Designing an antibody against a bacterial aminotransferase

A leucine sits in a loop between a helix and a short strand of our target, a class III-fold, pyridoxal phosphate-dependent aminotransferase. Around it lie isoleucines, prolines and scattered charges. The binder is an antibody Fv, with heavy (HC) and light (LC) chains numbered sequentially. Every structure and outcome here is a computer prediction, not a lab measurement.

Target: PGTHGSTFGGNPLAIAISTAALDVLKDEQLVERSERLGSFLLKALLQLKHPSIKEIRGSGLFIGIELNTDAAPFVDQLIQRGILCKDTHRTIIRLSPPLVIDKEEINQIVAAFQDVFKN

Starting design: VH: EVQLVESGGGVVQPGGSLRLSCAASGFTFSDYQMHWVRQAPGKGLEWVSVITFNGRLKYYADSVKGRFSISRDDSKNSLYLQMNSLRTEDTALYYCAKGLTAVGSGMIPTLGAMAVWGQGTTVTVSS VL: QSVLTQPPSASGTPGQRVTISCSGSSSNIGGRYVNWYQQLPGTAPKLLIYSNSKRPSGVPDRFSGSKSGTSASLAISGLQSEDEADYYCAALDSNGRTVFGGGTKLTVL

Folding the sequences together gives this model.
Amino acid sequence: PGTHGSTFGGNPLAIAISTAALDVLKDEQLVERSERLGSFLLKALLQLKHPSIKEIRGSGLFIGIELNTDAAPFVDQLIQRGILCKDTHRTIIRLSPPLVIDKEEINQIVAAFQDVFKN
Amino acid sequence: EVQLVESGGGVVQPGGSLRLSCAASGFTFSDYQMHWVRQAPGKGLEWVSVITFNGRLKYYADSVKGRFSISRDDSKNSLYLQMNSLRTEDTALYYCAKGLTAVGSGMIPTLGAMAVWGQGTTVTVSS
Amino acid sequence: QSVLTQPPSASGTPGQRVTISCSGSSSNIGGRYVNWYQQLPGTAPKLLIYSNSKRPSGVPDRFSGSKSGTSASLAISGLQSEDEADYYCAALDSNGRTVFGGGTKLTVL
């Protein structure tokens, strides 16, 4: 079930204090989660064994996949499978999922890449 | 502030053509897929077309396929709908809409959601 | 006729809970996410619910969405007079096209 964020009521000062404290905790939790999920995603993508892949790099949820050929055809196949990634510098696929992405969505990304990059 | 302003509507005879434009501002236009949705007078919403952020994939409703063509010009922050072989049932208010999720996100669950809509431009096809 | 089926109308009194159904098939709602739009009289539609049950910023939590099988539901609790509007469900189909319901006119009595 959904968890609702809570406030300490309608008091303007209490709302301002609570909002600031929640923002700090949320930012710290999201950074740690981003690094953990990004590491999982990167490890899964590094298992791809396609001859067009030159290098895969990542930091947190920011992932770059460099190909030795044009990226656009692969990007279009990924978009058709619902993965909103981008080709840049002609040969690079970039993917930067939002910090709130969950593991099931990460698994869907991995599955789409596995399908598009079959050996 | 995100804004979408449609233009190019008008009155045209059956078989005629019109080109709709949608001027976008307040966001990085090239990061988002863009939609056209129409609403005939007194009727519900009918999705017309979508173009992906990179302009390479385009989808159309069956009712307009082969007659309408969607395009985008990222240098002008503009979305277009070329409408050919117009029929009276194409009479509607045409809305431009911005997708919810920016490119690069990998957010499958938000695909297809239309977060911001313009106020529409009216197309009337009559003899 | 619309691909997704909604009741053409619904009504309630202020403070009540109203639900609006949306029925589709395995080729759309069954395999995809449902979005809901609110259209106030004379205005453009506004995204109300996305990904079955998520609310965009600024949408009150008295609006909630759910999905089960090939059907979806929008619930409005604590009904208010400003909720009087047309409500549309939407989903992607298996061909990547968006399909809308026929719309439900909600009247607040």

At the outset, HC CDR-H2 meets target Asp76, Ile79 and Asp87, while CDR-H3 reaches from that leucine, target Leu84, to Pro98 and Glu105.

Variant 1. In HC A102S/S105R/M107E/P109R, the outgoing Met107 touches target Pro98 and Pro109 touches target Glu105; the others have no steady partner. I'd call this neutral for predicted binding. HC Arg109 forms a salt bridge with target Glu105, but HC Glu107 brings a like charge close to it, so the effects may cancel.

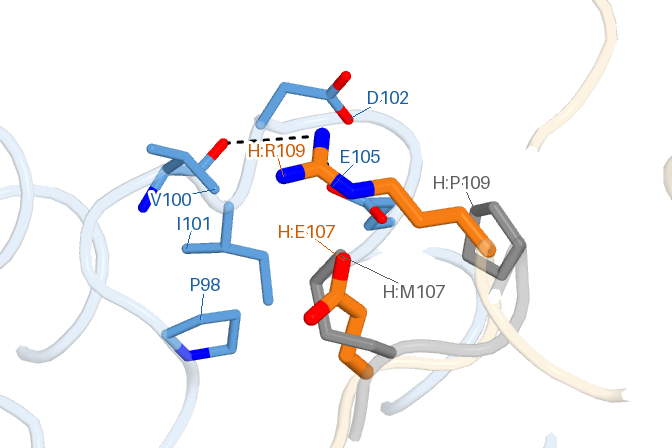
HC P109R/M107E near target Pro98 and Glu105, with old side chains gray, new ones orange and target residues blue. Only one of the repeated predictions is pictured each time, with dashes for its possible hydrogen bonds; the text goes by what most predictions agree on, which may be fewer bonds.

Variant 2. HC F53Y/M107L/P109A comes with LC G96L. HC Phe53, Met107 and Pro109 rest on target Ile79, Pro98 and Glu105, respectively, while LC Gly96 is free. This binder outperforms the starting design in the prediction and becomes the current lead. HC Tyr53 adds hydrogen bonds to target Asp87, HC Leu107 also reaches target Ile101, and LC Leu96 finds target Gln80. Any of these could be helping.

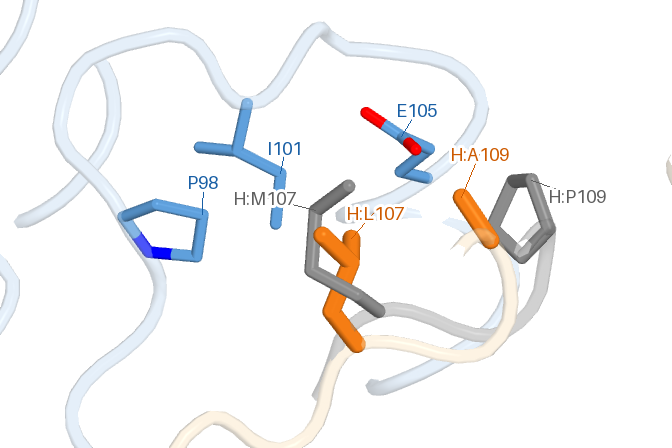
HC M107L/P109A near target Pro98, Ile101 and Glu105.

Variant 3. HC R56K/S105P/L107I comes with LC L96W. HC Arg56 pairs with target Asp76 and Asp87, HC Ser105 bonds backbone to backbone with target Leu84, and the leucines hold the contacts just described. The set likely disfavors complex formation, and strongly. No credible pose emerges, so the cause is uncertain, though proline lacks the backbone NH that serine offers.

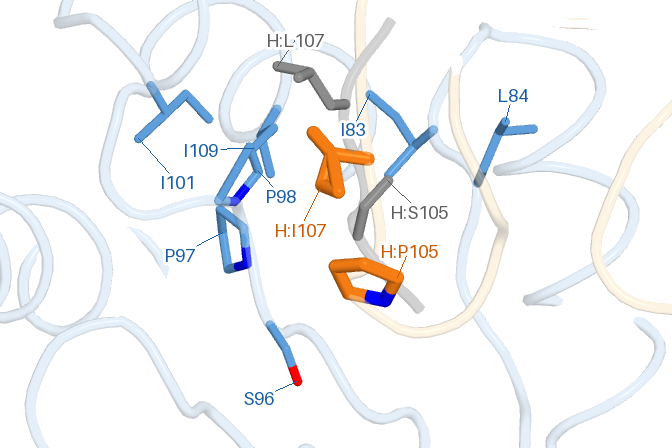
HC L107I/S105P near target Leu84, Pro98 and Ile101.

Variant 4. HC Y59F removes the hydroxyl from a tyrosine that grazes target Gln80. The predicted outcome is no change in affinity. Phenylalanine grazes the same residue, suggesting the hydroxyl does little in this pose.

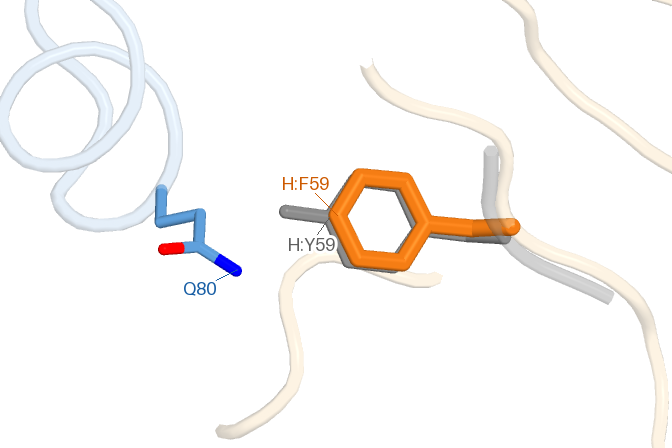
HC Y59F beside target Gln80.

Variant 5. HC Y53L/L111S replaces Tyr53, which touches target Ile79 and Lys86 and bonds to Asp87, and Leu111, which covers target Gly82 and Leu84. I'd call the pair a loser for predicted binding. HC Leu53 keeps only target Ile79, and HC Ser111 has no steady partner. Lost hydrogen bonding and lost hydrophobic cover are both plausible costs.

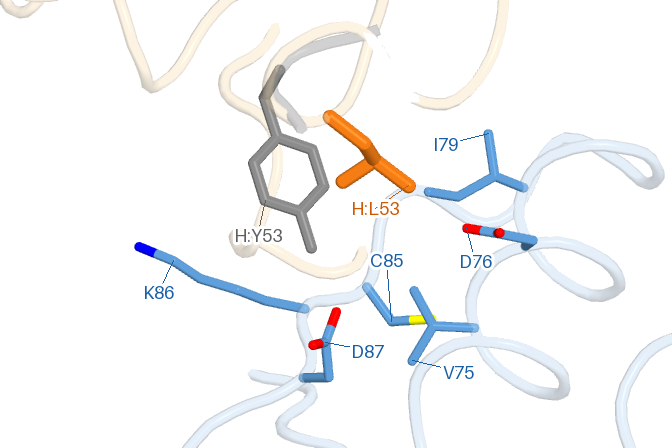
HC Y53L near target Ile79, Lys86 and Asp87.

Variant 6. In HC L57N/Y59S/G104W/S105V, the original Leu57 lies against target Asp76 and Ile79, and Tyr59 grazes target Gln80. HC Gly104 and Ser105 bond to target Leu84's backbone, Gly104 also to target Ser96. The modelled binder underperforms the current lead. HC Asn57 gains a hydrogen bond to target Asp76, but HC Trp104 and Val105 only skim the surface. Their bulk may keep the backbones apart.

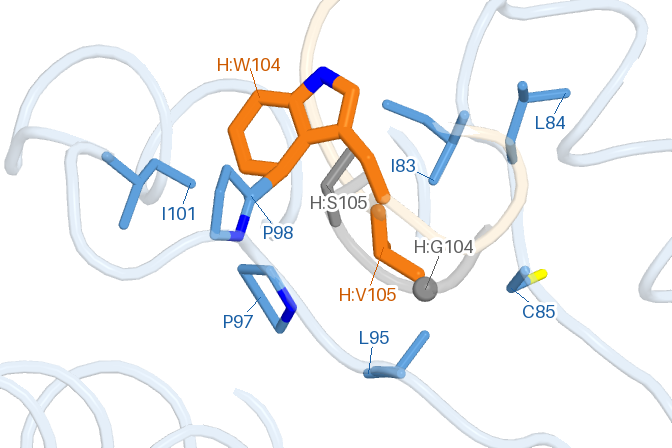
HC G104W/S105V near target Leu84 and Pro97, with the old binder overlaid on the new pose.

Variant 7. HC T110N changes a threonine with no steady target contact. It likely favors complex formation and gives us a new lead. HC Asn110 has no partner either, but the interface shifts: HC Asn54 bonds to target Asp76, HC Val103 meets target Leu84, and HC Ala109 pairs backbones with target Gly82. Meanwhile, HC Asp31 loses a salt bridge to target Lys86, and HC Tyr53 lets go of that lysine and target Asp87's side chain. I infer an indirect effect through loop shape.

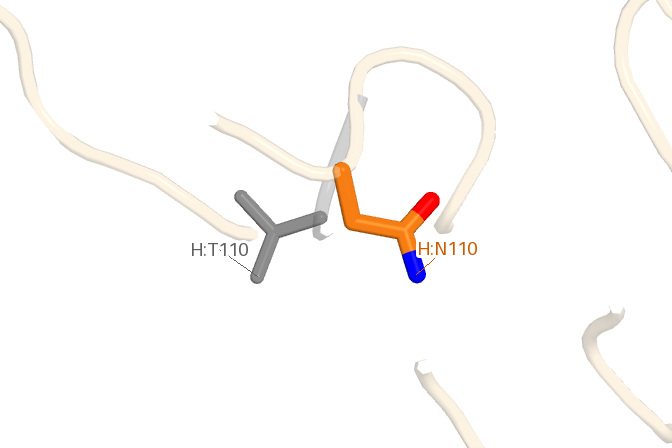
HC T110N, with the old binder overlaid on the new pose and no target residue close enough to draw.

Variant 8. HC A102G comes with LC L92V; the alanine brushes target Leu84, and the leucine has no steady partner. The prediction is a gain of affinity, and both carry forward. Neither adds a contact itself. Instead, HC Leu107 takes over backbone bonding to target Leu84 from HC Gly104 and Gly106, and its contacts extend to target Leu95 and Pro97. Glycine's flexibility may let the loop resettle, though the LC substitution could also contribute.

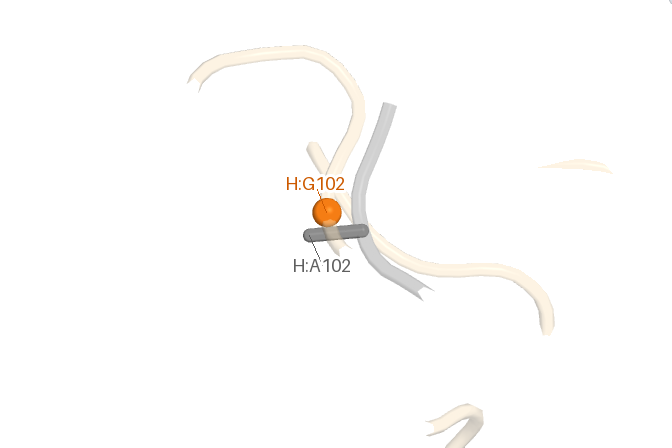
HC A102G, with no target residue close enough to draw.

Variant 9. HC L107M alters the leucine now lying against target Leu95 through Pro98 and Ile109. I'd call it neutral for predicted binding. Methionine keeps the backbone bond and all of that patch except target Pro98, so either greasy side chain seems to fit.

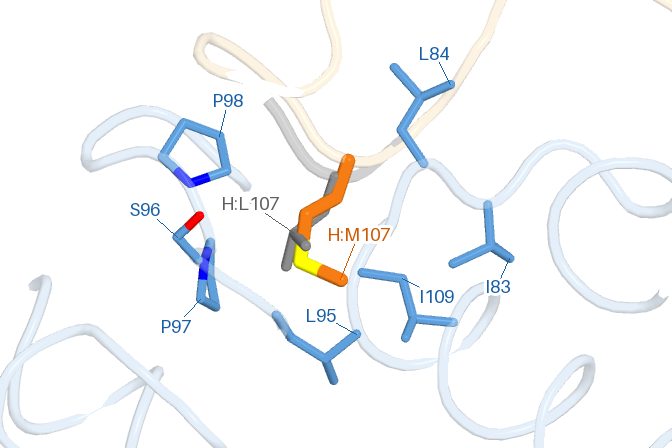
HC L107M among target Leu95, Pro97, Pro98 and Ile109.

Variant 10. LC Y33E replaces a tyrosine just within reach of target Gln108. The binder is predicted to perform like the current lead. Glutamate makes no steady contact, suggesting this peripheral touch is dispensable.

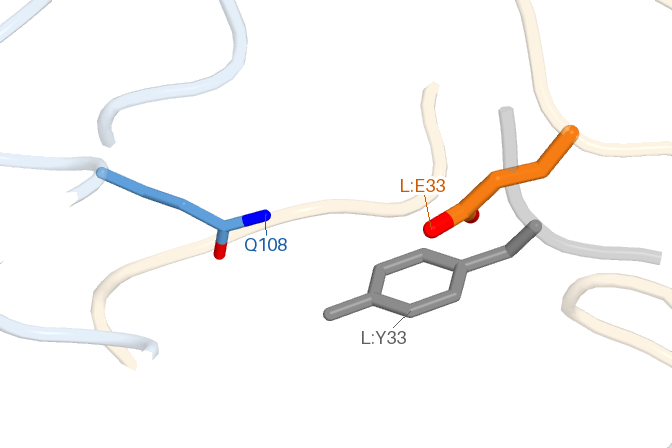
LC Y33E near target Gln108.

Variant 11. HC D31H/L111V changes Asp31, again salt-bridged to target Lys86, and Leu111, now only brushing target Ile79 and Gly82. The pair likely disfavors complex formation. HC Val111 settles against target Gly82 and Leu84, but HC His31 hardly reaches the lysine. The lost charge pair is my suspect, though it isn't tested alone.

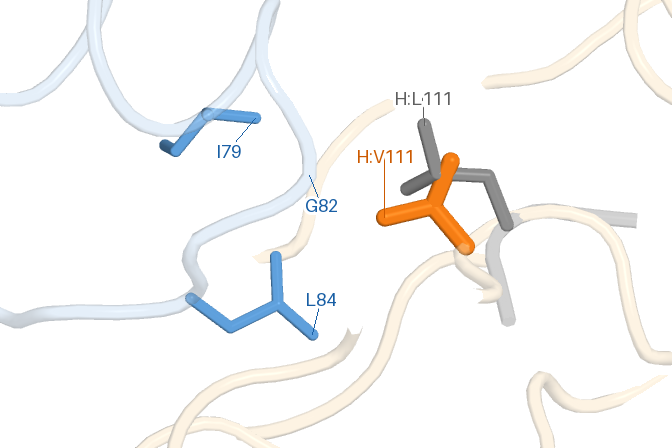
HC L111V near target Ile79, Gly82 and Leu84.

Variant 12. HC A109Y/L111Y enlarges that same leucine along with Ala109, which nestles against target Gly82 and Leu84. The predicted outcome is a loss of affinity. Both tyrosines reach target Ile79, and the backbone bond to target Gly82 survives, so the contacts don't explain the decline.

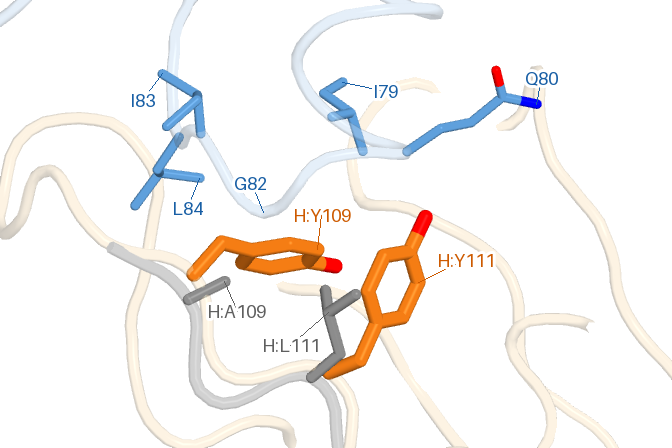
HC A109Y/L111Y near target Ile79, Gln80, Gly82 and Leu84.

Variant 13. HC Y53F/G106Y/I108L/A109K starts from Tyr53 bonded to target Cys85's backbone, Gly106 skimming target Leu84 and Pro98, Ile108 against target Glu105, Gln108 and Ile109, and Ala109 bonded to target Gly82. I'd call it a loser for predicted binding. HC Tyr106 makes broad contact, but the bonds to target Cys85 and Gly82 vanish, as does HC Leu107's to target Leu84. The large ring may displace its neighbors.

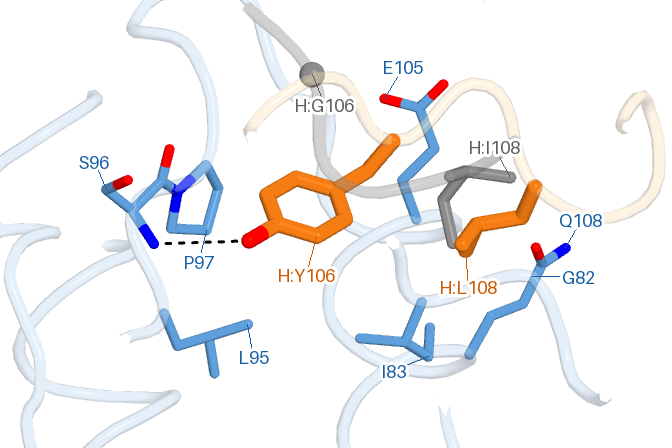
HC G106Y/I108L near target Ile83, Pro97 and Gln108, with the old binder overlaid on the new pose.

Variant 14. HC G106I changes only the glycine skimming target Leu84 and Pro98. In the prediction, this binder underperforms the current lead. The isoleucine covers target Ser96 through Pro98, while HC Leu107 loses target Pro97 and HC Ile108 loses target Glu105. As with tyrosine, bulk here appears to come at the neighbors' expense.

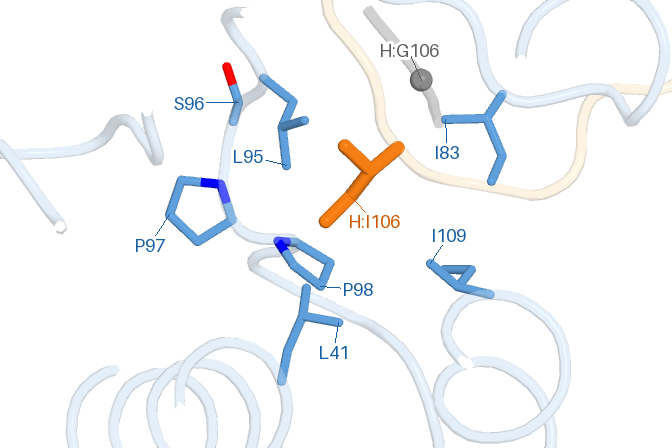
HC G106I near target Ser96, Pro97 and Pro98, with the old binder overlaid on the new pose.

Variant 15. HC R56N replaces the arginine that touches target Ala72 and pairs with target Asp76 and Asp87. It likely disfavors complex formation by a wide margin. Short, uncharged asparagine hydrogen-bonds to target Asp76 but forms no salt bridge. Arginine's charge and reach probably both matter, and since the lysine-bearing variant 3 also fares badly, charge alone may not suffice.

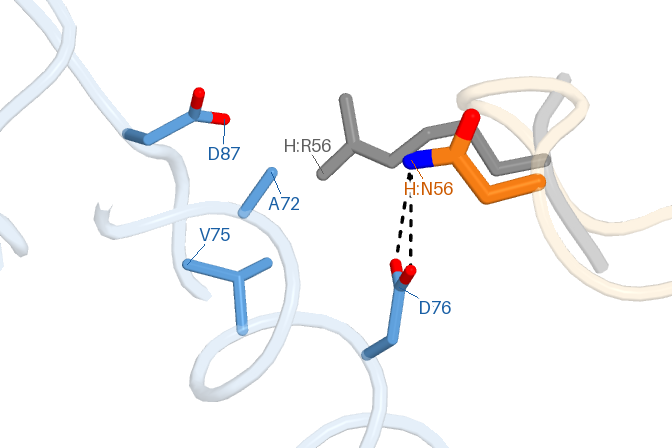
HC R56N near target Ala72, Asp76 and Asp87.

The overall best is variant 8, carrying HC F53Y/A102G/M107L/P109A/T110N and LC L92V/G96L. Its predicted binding is far better than the starting design's, with a confidently modelled interface.

Final design: VH: EVQLVESGGGVVQPGGSLRLSCAASGFTFSDYQMHWVRQAPGKGLEWVSVITYNGRLKYYADSVKGRFSISRDDSKNSLYLQMNSLRTEDTALYYCAKGLTGVGSGLIANLGAMAVWGQGTTVTVSS VL: QSVLTQPPSASGTPGQRVTISCSGSSSNIGGRYVNWYQQLPGTAPKLLIYSNSKRPSGVPDRFSGSKSGTSASLAISGLQSEDEADYYCAAVDSNLRTVFGGGTKLTVL

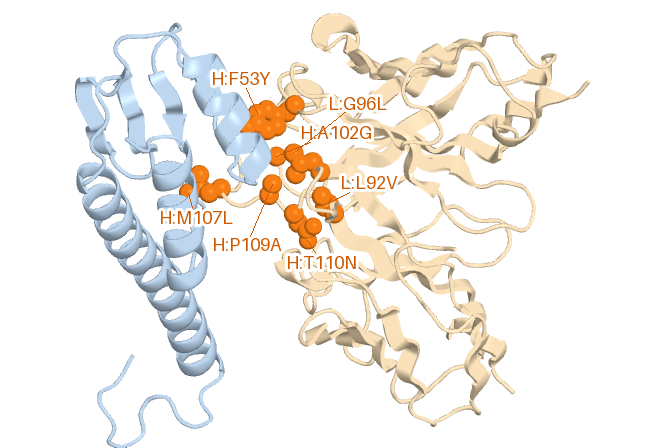
The final complex, with the target pale blue, the binder pale orange and side chains that differ from the start as orange spheres.

So what does this target want? Most clearly, the predictions favor arginine at HC 56, spanning target Asp76 and Asp87. They also favor leucine or methionine at HC 107 against the patch around target Pro97, with room left by glycine at HC 106. In the best model, the backbones of HC Leu107 and Ala109 bond to target Leu84 and Gly82, while HC Thr101 and Val103 flank that leucine.

On weaker evidence from combined substitutions, the predictions favor tyrosine at HC 53 over target Ile79, aspartate at HC 31 facing target Lys86, and leucine at HC 111. HC Asn110 seems to help without touching the target. Avoid trading away the arginine, and be wary of bulk at HC 104, 106 and 109: here, extra contact often comes with weaker predicted binding.